A lone arginine, set on a strand among methionines, gives this site its character: a positive charge in otherwise greasy surroundings. The site belongs to the copper chaperone PCu(A)C from Rhodobacterales, one of a family of bacterial proteins that carry copper. A 66-residue minibinder was changed step by step against it, each round starting from the best design so far, called the reference. Every structure and every binding effect here came from computation; nothing was measured at the bench.

The target's sequence: MYPFDLIFLLSKSLKEIIFTLIYLYSGAFSVKFLHYLLLFTFLSASQLPASEINYSKIVLDDIEITEGWVREVPQGNPNTAGYLKIKNSGKEEIKLINVKAEFAEMSEFHLMKEEYGIMKMTPLKDGVLIPASSTVSLEPGGMHIMFMKLNTSLKLSEKHIIHLTFENIGDISISMIVKKISSTNFHTKD

The starting binder's sequence: DYEFEFNGGNQKLRDFYHAIRGRDDARARELARDVSINDQSMLYLFFAEAGLYEDAERAAAIYQER

The arginine is the target's R71. Around it lie M112, M119, M121 and M146, with a rim of loops that includes P74, N77, P78 and G141. In the starting model, the binder's helix 3 crossed the middle of this surface, its first strand paired with the target's backbone near M119, and helix 4 touched the rim.

The first round tried Y44R. With this mutation, binding was predicted to weaken by a large margin. Y44, on the binder's helix 3, had packed on the target's V73, P74 and I181, and its side chain had hydrogen-bonded to the backbone of E72. The model found no trustworthy placement for R44. A likely reason is that a charged, flexible side chain is a poor replacement for an aromatic ring against proline, valine and isoleucine. The reference stayed as it was.

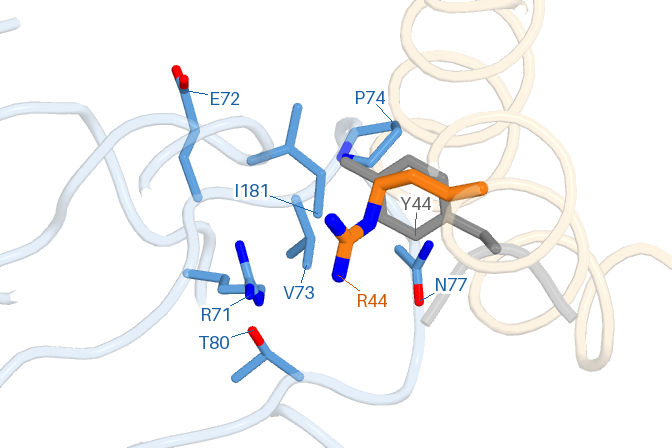
Y44R on the binder, laid onto the earlier pose, with the old side chain in gray, the new one in orange and target residues including E72, V73, P74 and I181 in blue. These views use one predicted model apiece and draw its polar contacts as dashes; the text follows the consensus of the predictions, so the two can differ.

Next came L45R, one residue along the same helix. Its predicted affinity was far lower than the reference's. L45 had packed on the target's N79, T80 and M146, and R45 could not be placed with confidence. The arginine probably brought an unwelcome charge to a mostly nonpolar contact, with the target's own positive R71 in the same neighborhood. The reference was kept.

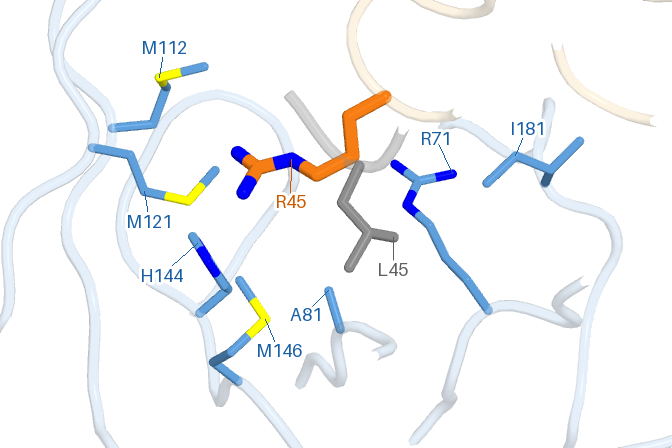
L45R on the binder, laid onto the earlier pose, with target residues including R71, M112, M121 and M146.

Two mutations then arrived together, F6Y and E49D. With both installed, the binder was predicted to prove a superior one, by a plain margin, and it became the new reference. In the loop after the first strand, F6 had only grazed M121, while Y6 packed on it. On helix 3, E49 had formed a salt bridge with R71 and a hydrogen bond to Y83. D49 kept both, gave up packing on M112, M121 and H144, and gained contact with P140. Aspartate is shorter but carries the same negative charge, which may be why the link to R71 survived. The gain can't be assigned to either mutation alone.

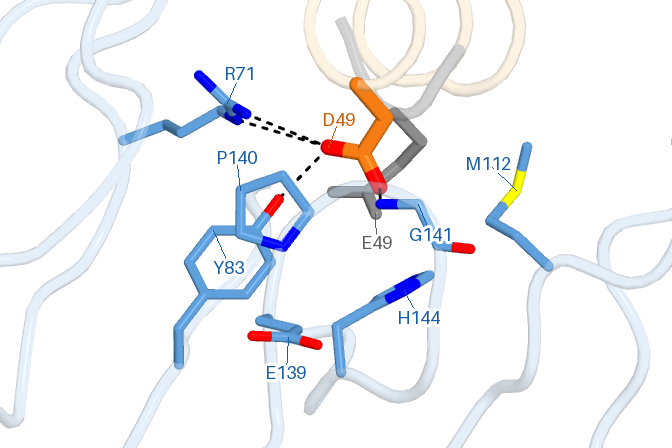
E49D on the binder, with target residues including R71, Y83, P140 and G141.

The next round was F4I, on the binder's first strand. In the predictions it behaved as a much improved binder, and it was carried forward. The residue's own contacts hardly explain this: F4 had lightly touched M119 and M121, and I4 lightly touched M119 alone. The clearer changes were elsewhere, where Q40 gained a hydrogen bond to N77 and M42 packed on M121, though Y6 lost its packing there. Perhaps a smaller nonpolar side chain simply suited this edge better.

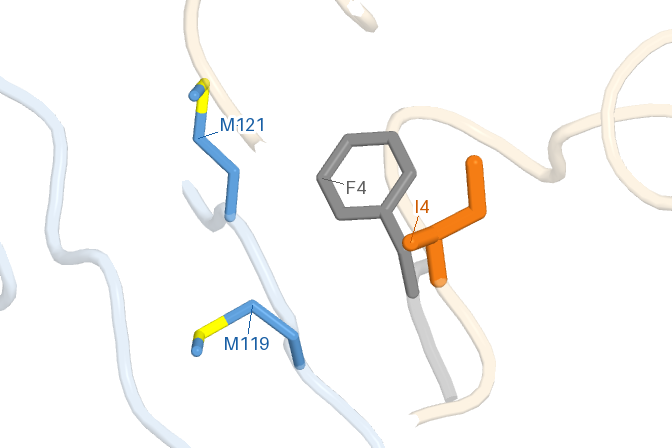
F4I on the binder, with the target's M119 and M121.

L45 came up again, this time as L45I. With this mutation, binding was expected to weaken greatly. Yet I45 packed on the same three target residues, N79, T80 and M146. Leucine and isoleucine are equally greasy and differ only in shape, so shape may matter here, but the contacts don't settle it. The reference did not change.

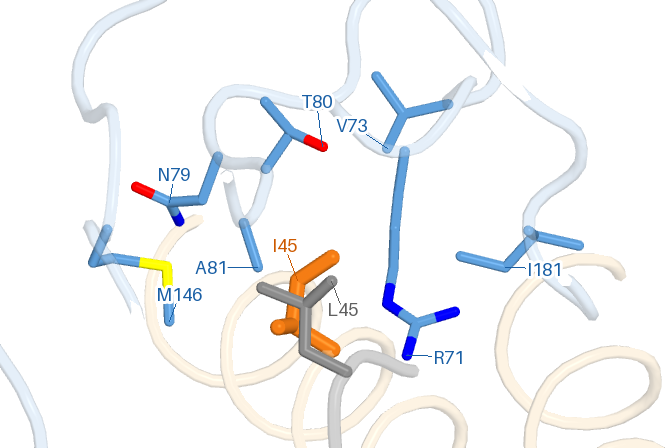
L45I on the binder, with target residues including N79, T80 and M146.

On helix 4, Y63K was tried. Its modelled affinity was much lower than that of the reference, which was retained. Neither Y63 nor K63 held a steady contact with the target, and the only listed loss was Q40's hydrogen bond to N77. That is too little to explain so large a drop.

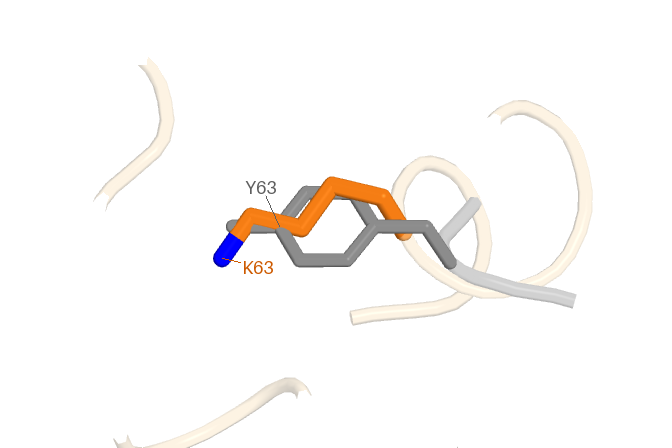
Y63K on the binder, with no target residue close enough to be drawn.

Y6H returned to the loop. With histidine installed, the binder was predicted to be a far inferior one, and the mutation was dropped. Y6 had only brushed M121, and H6 had no lasting contact at all. Meanwhile the strand next to it lost backbone pairing, from E3 to G117 and from E5 to M119. Histidine is smaller and more polar than tyrosine, which may have cost it the methionine, though the lost pairing is the more visible change.

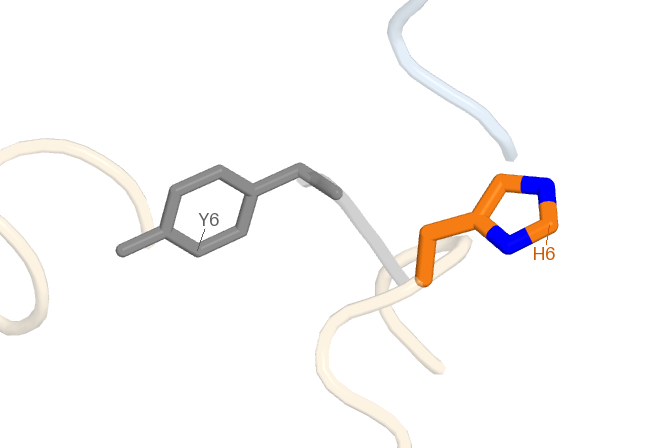
Y6H on the binder, with no target residue close enough to be drawn.

R14K and L45I were then made together. The pair behaved as a compromised binder in the model, plainly though not drastically, and was set aside. R14, on helix 1, was away from the target before and after, and lysine keeps its positive charge. I45 again held N79, T80 and M146. The strand, however, lost backbone hydrogen bonds from E3 to G117 and M119 and from E5 to M121, which may account for part of the decline.

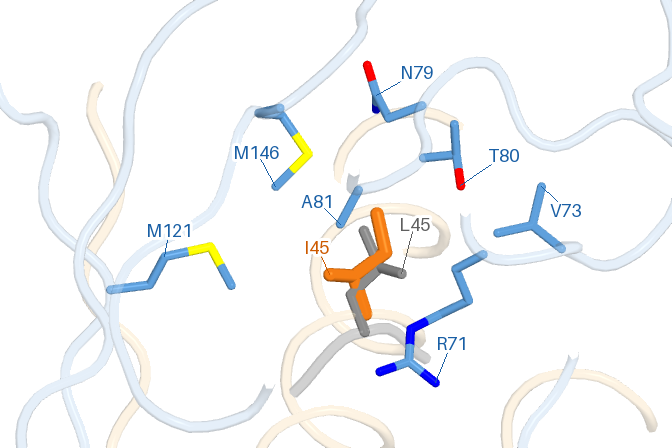
L45I on the binder, from the round that also carried R14K, with target residues including N79, T80 and M146.

L45V shortened the same side chain. With it, predicted binding weakened greatly, and the reference stood. V45 left N79 but touched T80, A81, M121, H144 and M146, so it made more contacts, not fewer. Nearby, S41 lost its hydrogen bond to the backbone of N79, and Q40 lost the one to N77. Valine's smaller size may have let the helix shift, at a cost to those polar links.

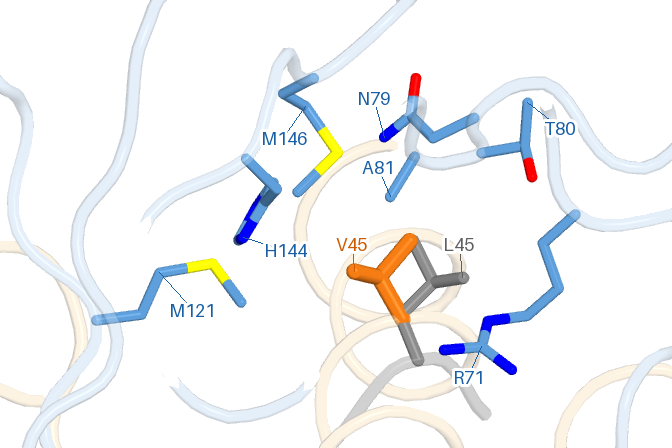
L45V on the binder, with target residues including T80, M121, H144 and M146.

Y2P and F46M were paired next. Their predicted affinity was plainly lower than the reference's, so neither was kept. Y2, in the loop at the binder's start, had packed on E114, G117 and M119, and P2 merely grazed them. On helix 3, F46 had covered M112, M119, K120 and M121, while M46 held only M112 and M121. Both positions lost contact surface, which probably hurt, but the round can't divide the blame.

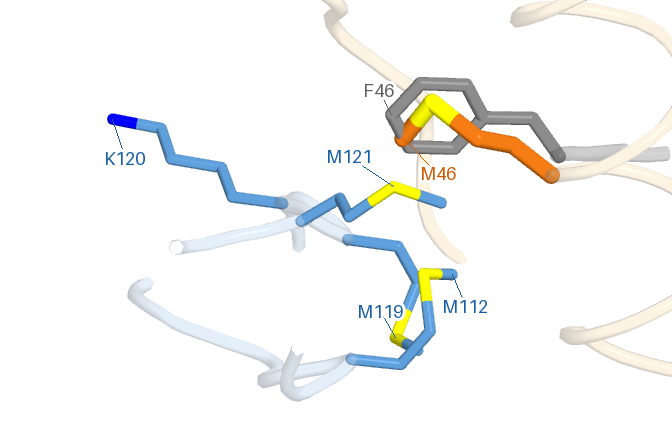
F46M on the binder, with the target's M112, M119, K120 and M121.

Y53W and E57A changed helix 4 together. With both in place, the binder was predicted to prove far inferior, and the reference remained. Y53 had packed on I181 and S182, and E57 had only skimmed I181. The model gave no dependable placement for either replacement. Tryptophan's larger ring may have been hard to fit, but the alanine could also have contributed.

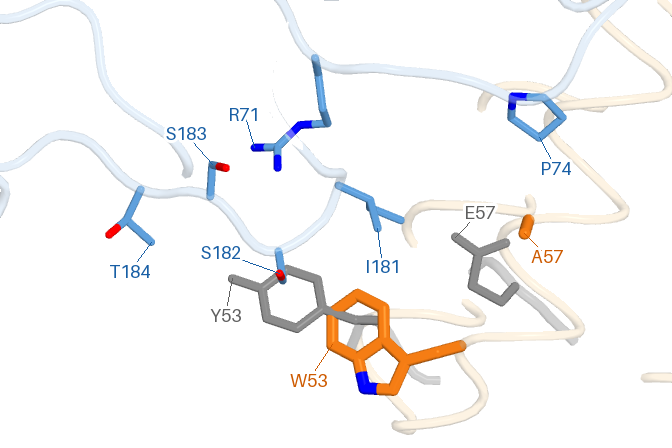
Y53W and E57A on the binder, laid onto the earlier pose, with target residues including P74, I181 and S182.

I4V and A48P followed. As modelled, the double variant behaved as a badly compromised binder and was not carried forward. V4 lightly touched M119, just as I4 had. On helix 3, A48 had packed on R71 and I181, and P48 kept only R71. Proline fits poorly within a helix, so A48P is the likelier culprit, though the two were never separated.

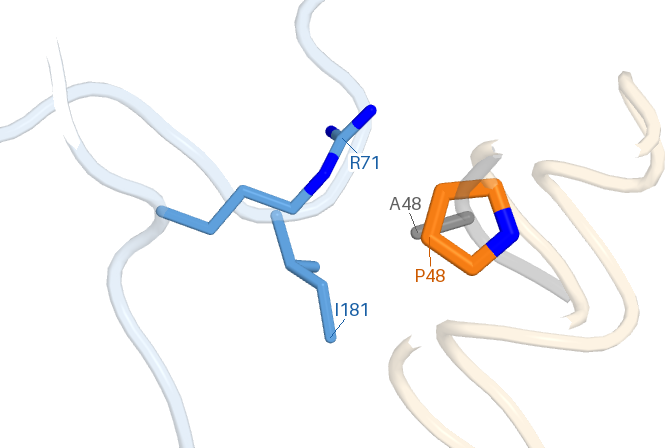
A48P on the binder, with the target's R71 and I181.

Another pair was Y2T with L45S. Binding was predicted to weaken by a large margin, and the reference held. T2 kept only faint contact with E114 and G117. S45 gained a hydrogen bond to R71 but lost all of leucine's packing on N79, T80 and M146. One polar link probably didn't repay the lost nonpolar surface, though Y2T may share the cost.

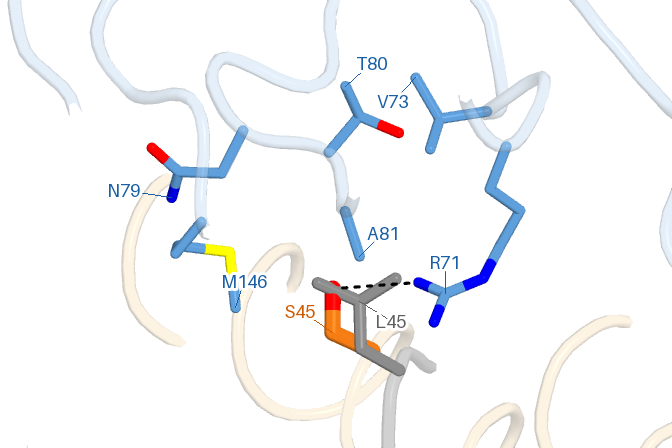
L45S on the binder, with target residues including R71, N79, T80 and M146.

I37L and A50M, both on helix 3, were installed together. Their predicted affinity rose plainly above the reference's, and the pair became the new reference. L37 packed on P78 just as I37 had. A50 had made no steady contact, whereas M50 packed on M119. The longer nonpolar side chain is a plausible source of the gain, but I37L was never tested apart from it.

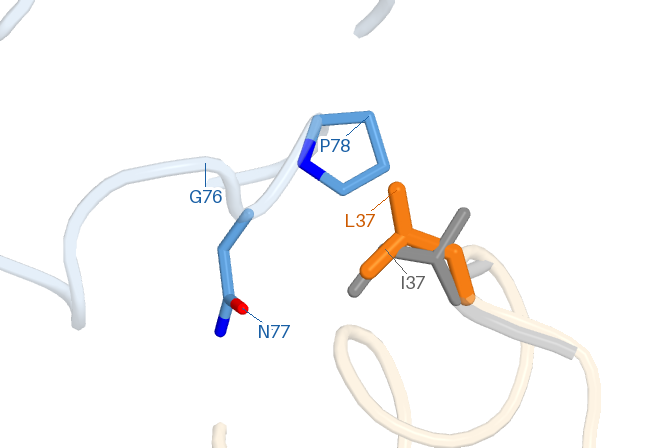
I37L on the binder, with the target's G76, N77 and P78.

Q64A trimmed a side chain on helix 4. With alanine installed, the binder was predicted to be about equivalent, and the reference was left alone. Q64 had only lightly touched P74 and Q75, and A64 touched nothing steadily. So slight a contact was probably worth little.

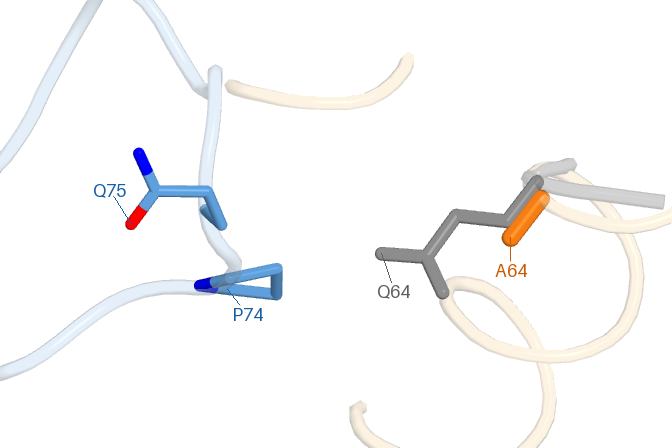
Q64A on the binder, with the target's P74 and Q75.

F46K put a positive charge on helix 3. In the predictions it behaved as a plainly compromised binder, and F46 stayed. K46 still packed on M112 and M119, and its side chain gained a hydrogen bond to the backbone of M119, but it lost K120 and M121. Y2 also lost its packing on E114, G117 and M119. Bringing a lysine close to the target's own K120 was probably unfavorable.

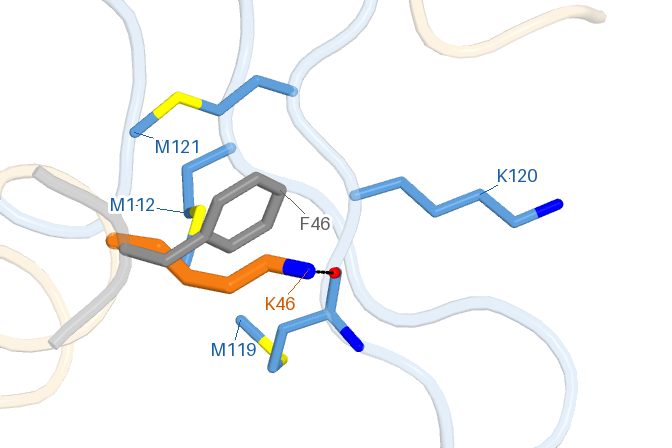
F46K on the binder, with the target's M112, M119, K120 and M121.

E3D and L45I were made together. With them, predicted binding held about steady, and the reference was not replaced. D3 kept its backbone pairing with G117 and M119 but no longer packed on I118. I45 packed on T80 and M146 without N79. L45I had looked harmful before, so either E3D or the changed background may have offset it; the contacts don't say which.

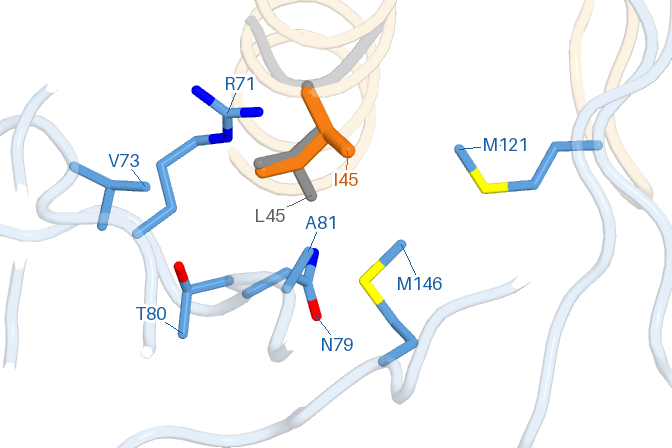
L45I on the binder, from the round that also carried E3D, with target residues including N79, T80 and M146.

The overall best was therefore the design carrying F4I, F6Y, I37L, E49D and A50M, predicted to bind far better than the starting one.

The best design's sequence: DYEIEYNGGNQKLRDFYHAIRGRDDARARELARDVSLNDQSMLYLFFADMGLYEDAERAAAIYQER

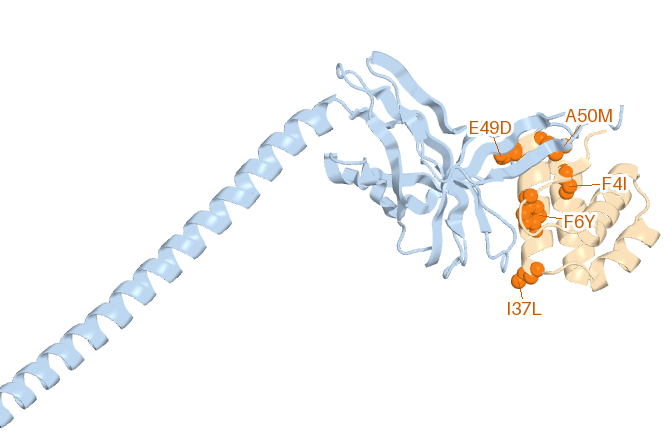
The whole final complex, with the target in pale blue, the binder in pale orange and the side chains that differ from the start as orange spheres.

What does this target want from a binder? The predictions favor a helix laid across the methionines, with a negative charge aimed at R71. D49 fills that role in the best design, and the E49 it replaced made the same salt bridge, so the charge looks more essential than the exact length.

Around that charge, the helix needs nonpolar and aromatic side chains. Y44 suits V73, P74 and I181, and arginine there was predicted to be very costly. F46 spans M112, M119, K120 and M121. Lysine did worse there, and methionine did too, though only alongside Y2P. M50 adds useful-looking contact with M119, with its credit shared with I37L.

L45 is the position to treat most carefully. Arginine, isoleucine and valine each looked much worse alone, as did serine alongside Y2T. Isoleucine roughly broke even only beside E3D in the later background, so leucine is the safer choice, not a proven requirement.

At the edges, the first strand should keep its backbone pairing with G117, M119 and M121, with a modest nonpolar residue such as I4 beside it. Y2 and Y6 look worth keeping as tyrosines, although the evidence at Y2 comes only from paired mutations. On helix 4, Y63 is best left alone even though its contacts don't show why, while Q64 seems free to change.

The things to avoid are added positive charge on helix 3, proline within that helix, and trading nonpolar packing for a single polar link.